# Design review of a minibinder against an Enterobacterales acyltransferase

The target was an acyltransferase from Enterobacterales, possibly a single domain of it.

Target sequence: EFLPNTRISNSAVVFARERLDVEDHVFIGHFSVLDATYGLRIGEGCQIGFFTGVFTHSSHAAIRLYGREYVNVPHKQAYFTAPVEIGRYCFIGAHATLLPGTRLGKGSVVSAYSLVQG

Starting binder: SNMSPEERMAKLTAAFRELFETGATDPEEIKKIFAPVVDAKDPAFQTLIEVVKKHGKFKSYREMMDTLHAALN

Predicted complex (target, then binder):
Amino acid sequence: EFLPNTRISNSAVVFARERLDVEDHVFIGHFSVLDATYGLRIGEGCQIGFFTGVFTHSSHAAIRLYGREYVNVPHKQAYFTAPVEIGRYCFIGAHATLLPGTRLGKGSVVSAYSLVQG
Amino acid sequence: SNMSPEERMAKLTAAFRELFETGATDPEEIKKIFAPVVDAKDPAFQTLIEVVKKHGKFKSYREMMDTLHAALN
């Protein structure tokens, strides 16, 4: 359930919604993926572009380290979990990717098609 | 669904790439391309179909994505 002036597009998907903390006046664009599994905070007035991914857990680095044997590794050491915090009045462009542990200060601008770590 | 956040993003990416590579402009073909990851009745997806149908073949992947972004936002 969201505050009255916050809109998350119907085609956007939220994982672990109970851990999503979103303020008012936030817009989430179509086809975006919001992973709140390890905590996701989105400050007032943020706009998140179409087809953008926000991840609080990721196997991206583990896949690079283990390659073809990823599914067979019993202790995946490059698997990251960390919250993401997006400060107030941030603008995140289309098809951006925010990785676990990303912290964006107030008024940050993330370019379309960019990858953000930390 | 059982799909992880990363798996969902990968399927969306694959669908947009296939859309560009095939040059599909027929609504039924477009629906098949996105079926693994998008509800065919979604209004935003219907807008996507109309934009692609009217535009025809895109000259680049970036042009396609920029056009869809403008139409959907």

All structures and binding effects here were computed rather than measured, so even the plausible ones remain predictions.

## 1. Glu18Ile

Glu18, in the binder's first helix, had no lasting contact with the target. The mutant ranked level with the starting design, which remained the incumbent. Isoleucine also stayed out of the interface, probably explaining why exchanging a charge for a hydrocarbon mattered so little.

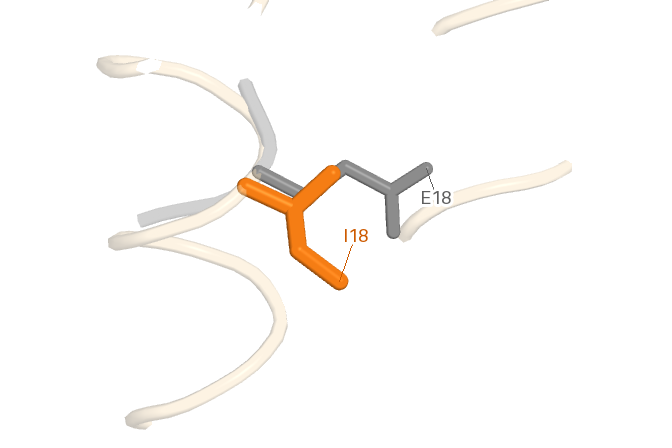
Glu18Ile, with no target residue near enough to draw; close-ups show the old side chain in gray, the new in orange and target residues in blue. The close-ups each come from a single predicted structure, whose polar contacts are dashed; the description keeps to bonds found in a majority of the models.

## 2. Met3Gly/Arg8Thr/Phe16Gln

Met3 grazed target Phe15. In helix 1, Arg8 lay against target Val13, Phe15 and Val33, and Phe16 against Phe50 and Phe51. The combination ranked worse and was dropped. Gly3 and Thr8 kept their predecessors' partners, but Gln16 retained only Phe51. A polar amide may have covered that aromatic patch poorly, although no mutation was isolated.

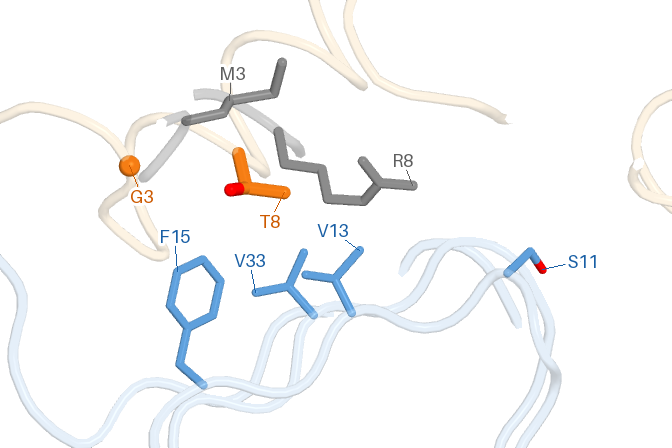
Arg8Thr and Met3Gly, with target Ser11, Val13, Phe15 and Val33.

## 3. Arg8His/Arg17Lys/Pro43Glu

Of these residues, only Arg8 had steady partners, the target's Val13, Phe15 and Val33. The predicted effect was positive, and the variant became the incumbent. His8 met the same partners, Lys17 and Glu43 formed no steady contacts, and binder Met65 lost target Tyr113. A compact ring may have suited the nonpolar strand surface better than charged arginine, but the gain belonged to the set.

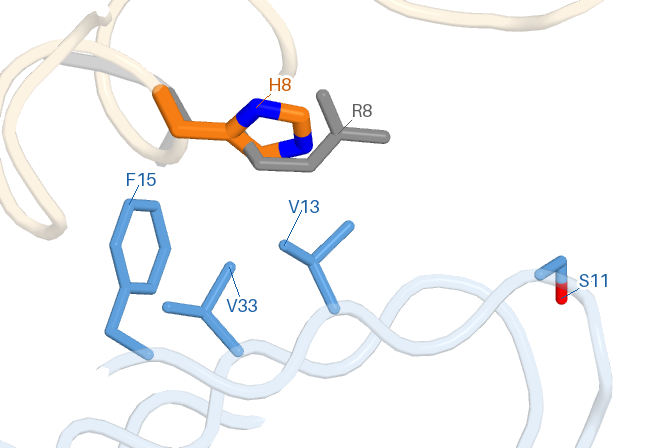
Arg8His, with target Ser11, Val13, Phe15 and Val33.

## 4. Arg62Val/Asp66Val

Both helix 4 residues engaged target Tyr113, Arg62 by packing and Asp66 through a hydrogen bond. The pair ranked far lower and was discarded. Val62 hardly reached the tyrosine, and Val66 had no steady partner. Valine is short, cannot hydrogen-bond through its side chain and is a modest helix former, any of which could have contributed.

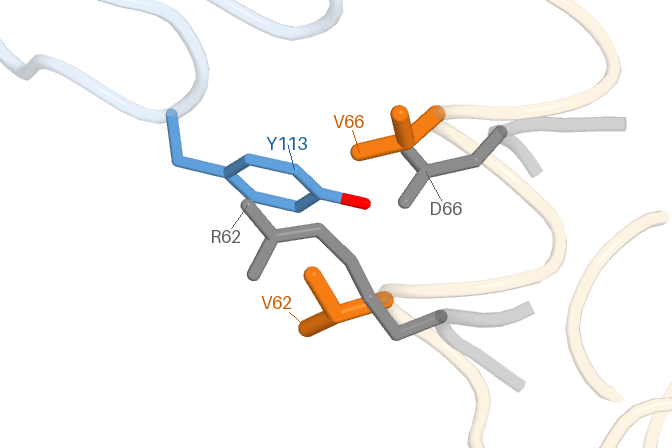
Arg62Val and Asp66Val, with target Tyr113.

## 5. Pro5Asp/Glu6Pro/Leu72Arg

At the start of helix 1, Pro5 nestled among target Phe15, Asp35, Phe55 and His57, while Glu6 touched Phe55 and hydrogen-bonded to Ser58 and Ser59. In helix 4, Leu72 rested on target Phe31 and Phe50, with a backbone hydrogen bond to His30.

This set was computed to be strongly unfavorable, and the incumbent stayed. No reliable binding arrangement emerged, so the new contacts were unknown. Plausible causes included a carboxylate near target Asp35, the loss of Glu6's hydrogen-bonding group and a charge against aromatic rings.

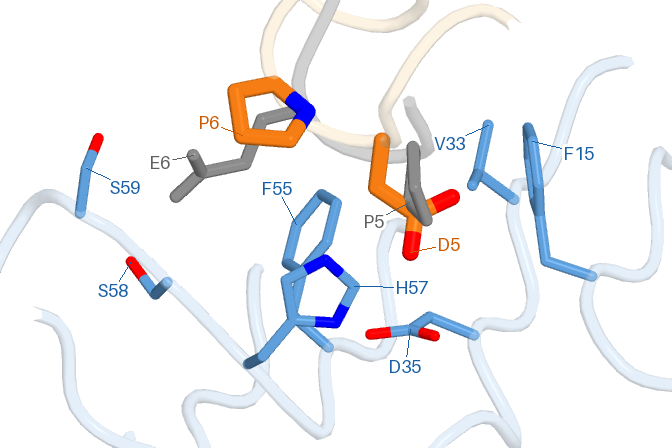
Pro5Asp and Glu6Pro laid onto the earlier design's pose, with target residues including Phe15, Asp35, Phe55, Ser58 and Ser59.

## 6. Ala24Asp/Asp42Asn

Both positions lay in binder loops, Ala24 without a steady partner and Asp42 against target Ser11. The variant ranked better and took over as incumbent. Asn42 kept Ser11 and hydrogen-bonded to the side chain and backbone of target Asn10, while Asp24 stayed out of contact. Elsewhere, binder Phe16 gained target Phe31. An amide can donate hydrogen bonds that a carboxylate cannot, making Asn42 the likelier contributor, though it was not tested alone.

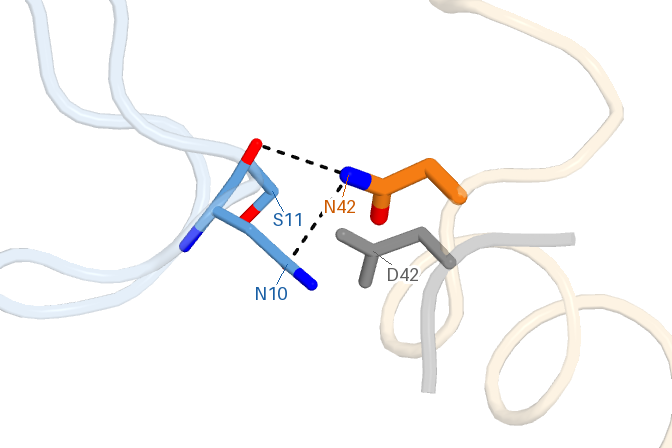
Asp42Asn, with target Asn10 and Ser11.

## 7. His69Glu

His69, in helix 4, leaned on target Phe50. Glutamate ranked higher and was carried forward. It also leaned on Phe50, and distant binder Glu6 regained a hydrogen bond to target Ser59 that had lapsed in step 6. With no new partner at position 69, the local contacts did not explain the gain.

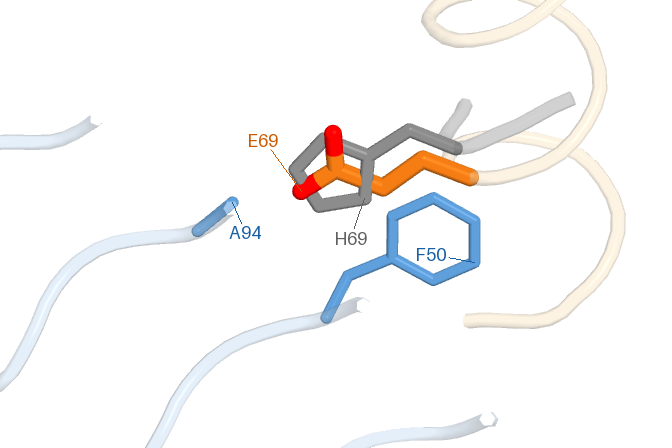
His69Glu, with target Phe50 and Ala94.

## 8. Glu69His/Leu72Asn

Glu69 touched target Phe50, and Leu72 now sat against His30 and Phe31. The predicted effect was negative, so neither mutation was kept. His69 reached target Phe50 and Ala94, while Asn72 held His30, adding a backbone hydrogen bond, but lost Phe31. Weaker hydrophobic cover may have hurt, but the simultaneous reversal of step 7 confounded that reading.

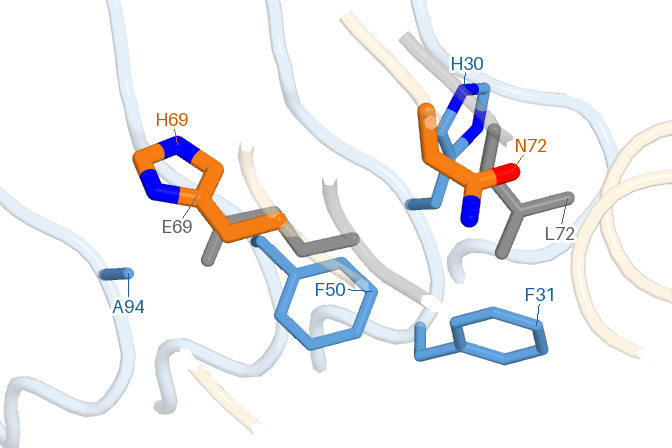
Leu72Asn and Glu69His, with target His30, Phe31, Phe50 and Ala94.

## 9. Tyr61Thr

Tyr61, in helix 4, only brushed target Phe51. Threonine ranked below the incumbent and was rejected. It made no steady target contact. The large ring may have shielded the interface edge or supported the binder's own fold, roles a small side chain would fill poorly.

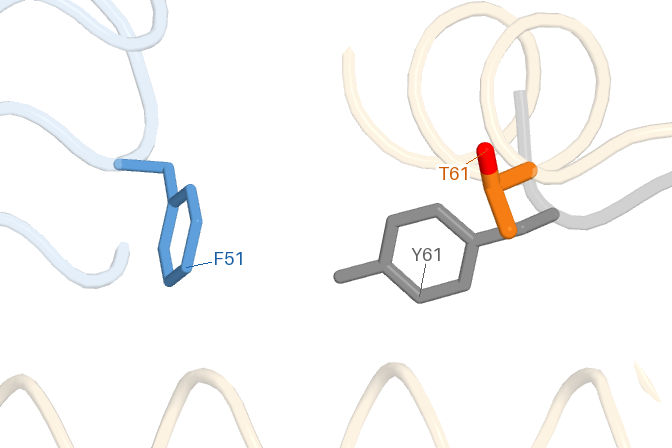
Tyr61Thr, with target Phe51.

## 10. Asn42Thr/Glu43Asn

Asn42 contacted target Asn10 and Ser11 and hydrogen-bonded to the Asn10 backbone. Glu43, opening helix 3, skimmed Asn10. The pair was computed to be unfavorable and was set aside. Thr42 kept both neighbors but lost the hydrogen bond, whereas Asn43 remained peripheral. The shorter threonine probably could not place a donor where the amide had.

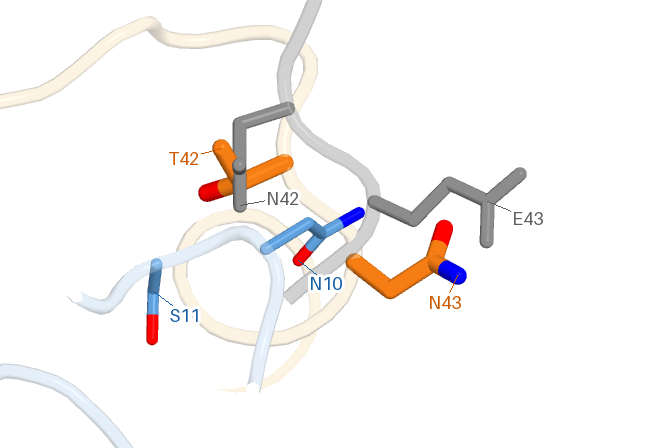
Asn42Thr and Glu43Asn, with target Asn10 and Ser11.

## 11. Phe16His/Glu43Asp/Leu48Phe

Phe16 bridged target Phe31 and Phe51, Leu48 in helix 3 met Phe31, and Glu43 lightly touched Asn10. This variant ranked much worse, leaving the incumbent in place. His16 lost Phe31, while Asp43 and Phe48 kept the earlier partners. A more polar ring at 16 or crowding at 48 could have been responsible.

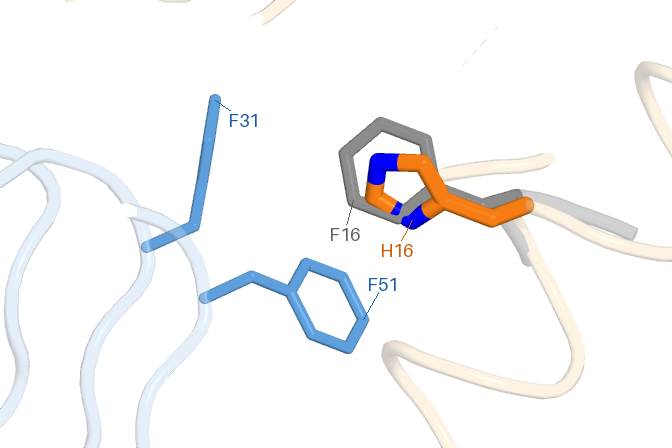
Phe16His, with target Phe31 and Phe51.

## 12. Glu6Asp

Glu6 hydrogen-bonded to target Ser58 and Ser59, including the latter's backbone. The predicted effect was essentially neutral, and Glu6 was retained. The shorter aspartate lost those bonds and made only glancing contact with target Phe55, Ser58, Ser59 and Tyr79. The bonds apparently added little, perhaps because water competed for the same groups.

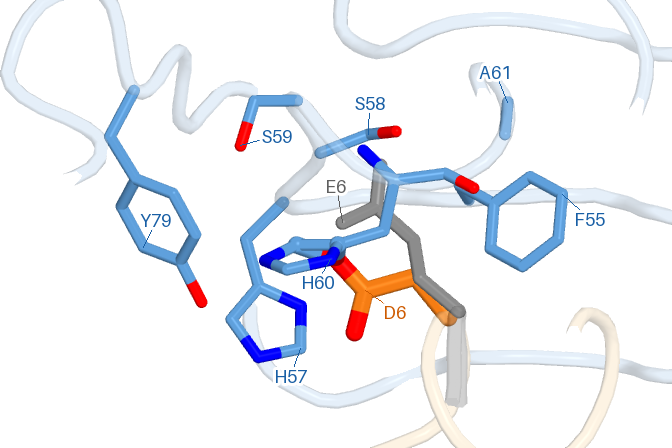
Glu6Asp, with target residues including Phe55, Ser58, Ser59 and Tyr79.

## 13. Tyr61Lys/Glu69Ile

Tyr61 lay at the fringe of target Phe51, and Glu69 against Phe50. Together the mutations were computed to be highly unfavorable and were abandoned. Lys61 had no steady partner, while Ile69 touched target Phe50 and Ala94. Binder Met65 lost target His95, and binder Leu72 lost Phe31. Helix 4 may have shifted without its tyrosine, consistent with step 9, though isoleucine could have shared the blame.

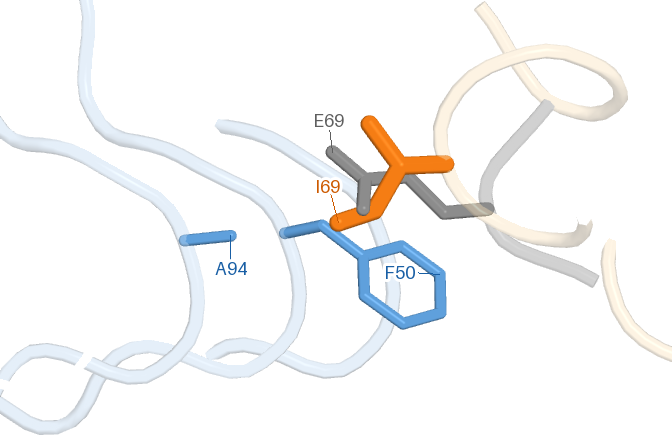
Glu69Ile, with target Phe50 and Ala94.

## 14. Glu43Lys/Glu69Gln

These glutamates sat by target Asn10 and Phe50, respectively. The variant ranked about the same, and the incumbent stood. Lys43 still skimmed Asn10, and Gln69 still met Phe50. Unless the effects canceled, neither site depended on negative charge.

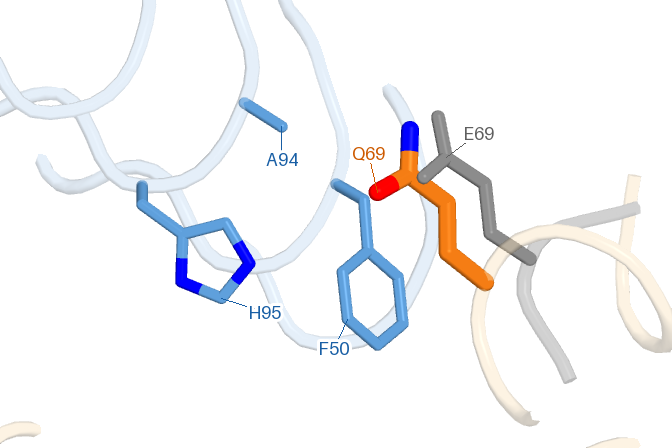
Glu69Gln, with target Phe50, Ala94 and His95.

## 15. Pro5Glu/Leu12Phe/Phe16Tyr

Along helix 1, Pro5 contacted target Phe15, Asp35, Phe55 and His57, while Leu12 and Phe16 shared Phe31 and Phe51. The predicted effect was sharply negative, and the set was dropped. The binder could not be placed with confidence. As in step 5, an acid had replaced proline near target Asp35, suggesting repulsion or lost packing, but added bulk at 12 and a hydroxyl at 16 were also candidates.

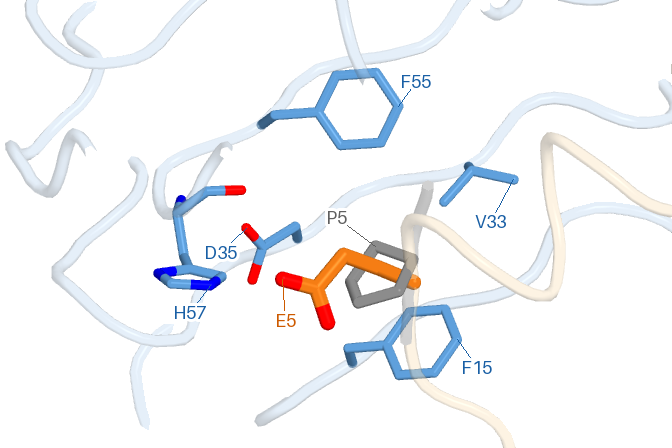
Pro5Glu, with target Phe15, Val33, Asp35, Phe55 and His57.

## 16. Val38Trp/Glu43Tyr

Loop residue Val38 grazed target Phe31, as Glu43 did Asn10. The aromatic pair ranked lower and was not adopted. Tyr43 lay against target Asn10 and His30 and hydrogen-bonded to the histidine, but Trp38 found no steady partner. Binder Ala44 switched from target His30 to Phe31, and binder Leu48 lost Phe31. The added bulk may have displaced helix 3, outweighing the new bond.

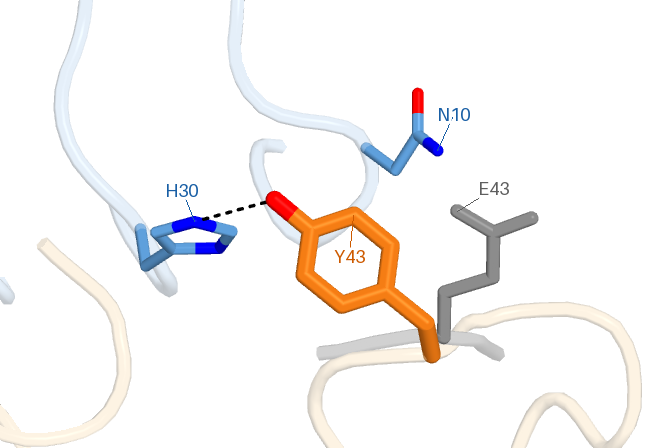
Glu43Tyr, with target Asn10 and His30.

## 17. Phe16Met

Phe16 spanned target Phe31 and Phe51. Methionine left the ranking virtually unchanged, so the incumbent kept phenylalanine. Met16 reached both rings, and binder Thr13 picked up Phe51. The position therefore seemed to need nonpolar bulk rather than aromaticity itself.

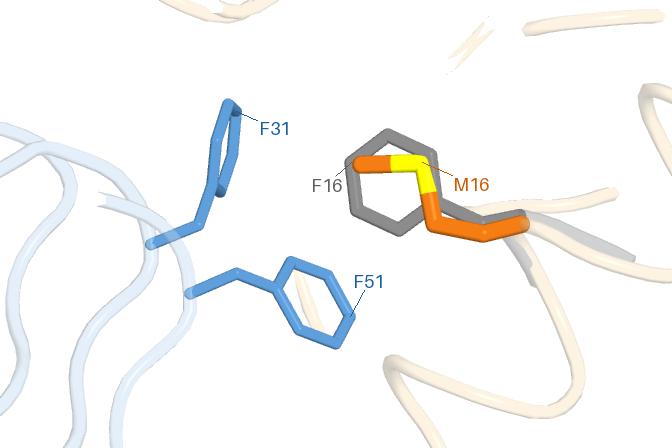
Phe16Met, with target Phe31 and Phe51.

## 18. Glu43Pro/Glu69His

Glu43 was in marginal contact with target Asn10, and Glu69 rested on Phe50. Restoring both starting residues was computed to be roughly neutral, and the incumbent remained. Pro43 settled against Asn10, and His69 against Phe50. Either proline offset a cost of histidine, or the advantage seen in step 7 was not robust.

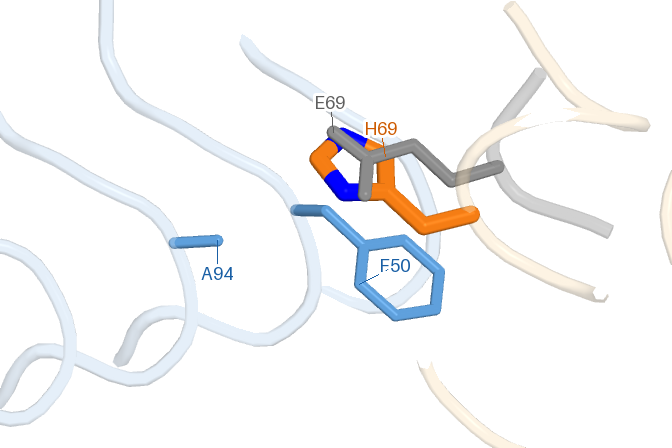
Glu69His, with target Phe50 and Ala94.

## What the predictions favored

The best design was the incumbent from step 7, carrying Arg8His/Arg17Lys/Ala24Asp/Asp42Asn/Pro43Glu/His69Glu. It ranked far better than the start and had a confidently predicted interface.

Final binder: SNMSPEEHMAKLTAAFKELFETGDTDPEEIKKIFAPVVDAKNEAFQTLIEVVKKHGKFKSYREMMDTLEAALN

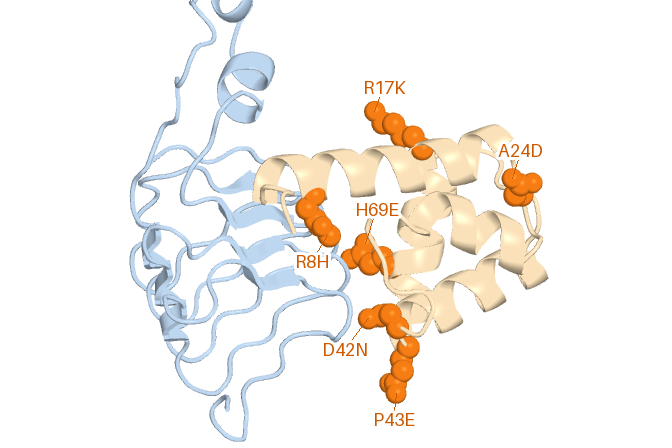
The final complex, with the target pale blue, the binder pale orange and side chains that differ from the start as orange spheres.

The predictions favored nonpolar cover for the target's Phe31, Phe50, Phe51 and Phe55, supplied by binder Met9, Leu12, Phe16, Leu48, Met65 and Leu72. Methionine served equally at 16. Binder Pro5 fitted beside target Phe15 and Asp35, with His8 over Val13 and Phe15. Tyr61 was worth keeping despite its slight contact.

At the polar edges, the favored design paired binder Asn42 with the target's Asn10 backbone and binder Arg62 with target Tyr113. Position 6 accepted either acid, and positions 43 and 69 tolerated several residues, with glutamate at 69 only tentatively preferred.

The predictions argued directly against threonine at 61. The other warnings came from combined mutations and were less certain: acids at 5, polar residues at 16 or 72, lysine at 61, threonine at 42, valines at 62 and 66, and added aromatic bulk around target His30 and Phe31.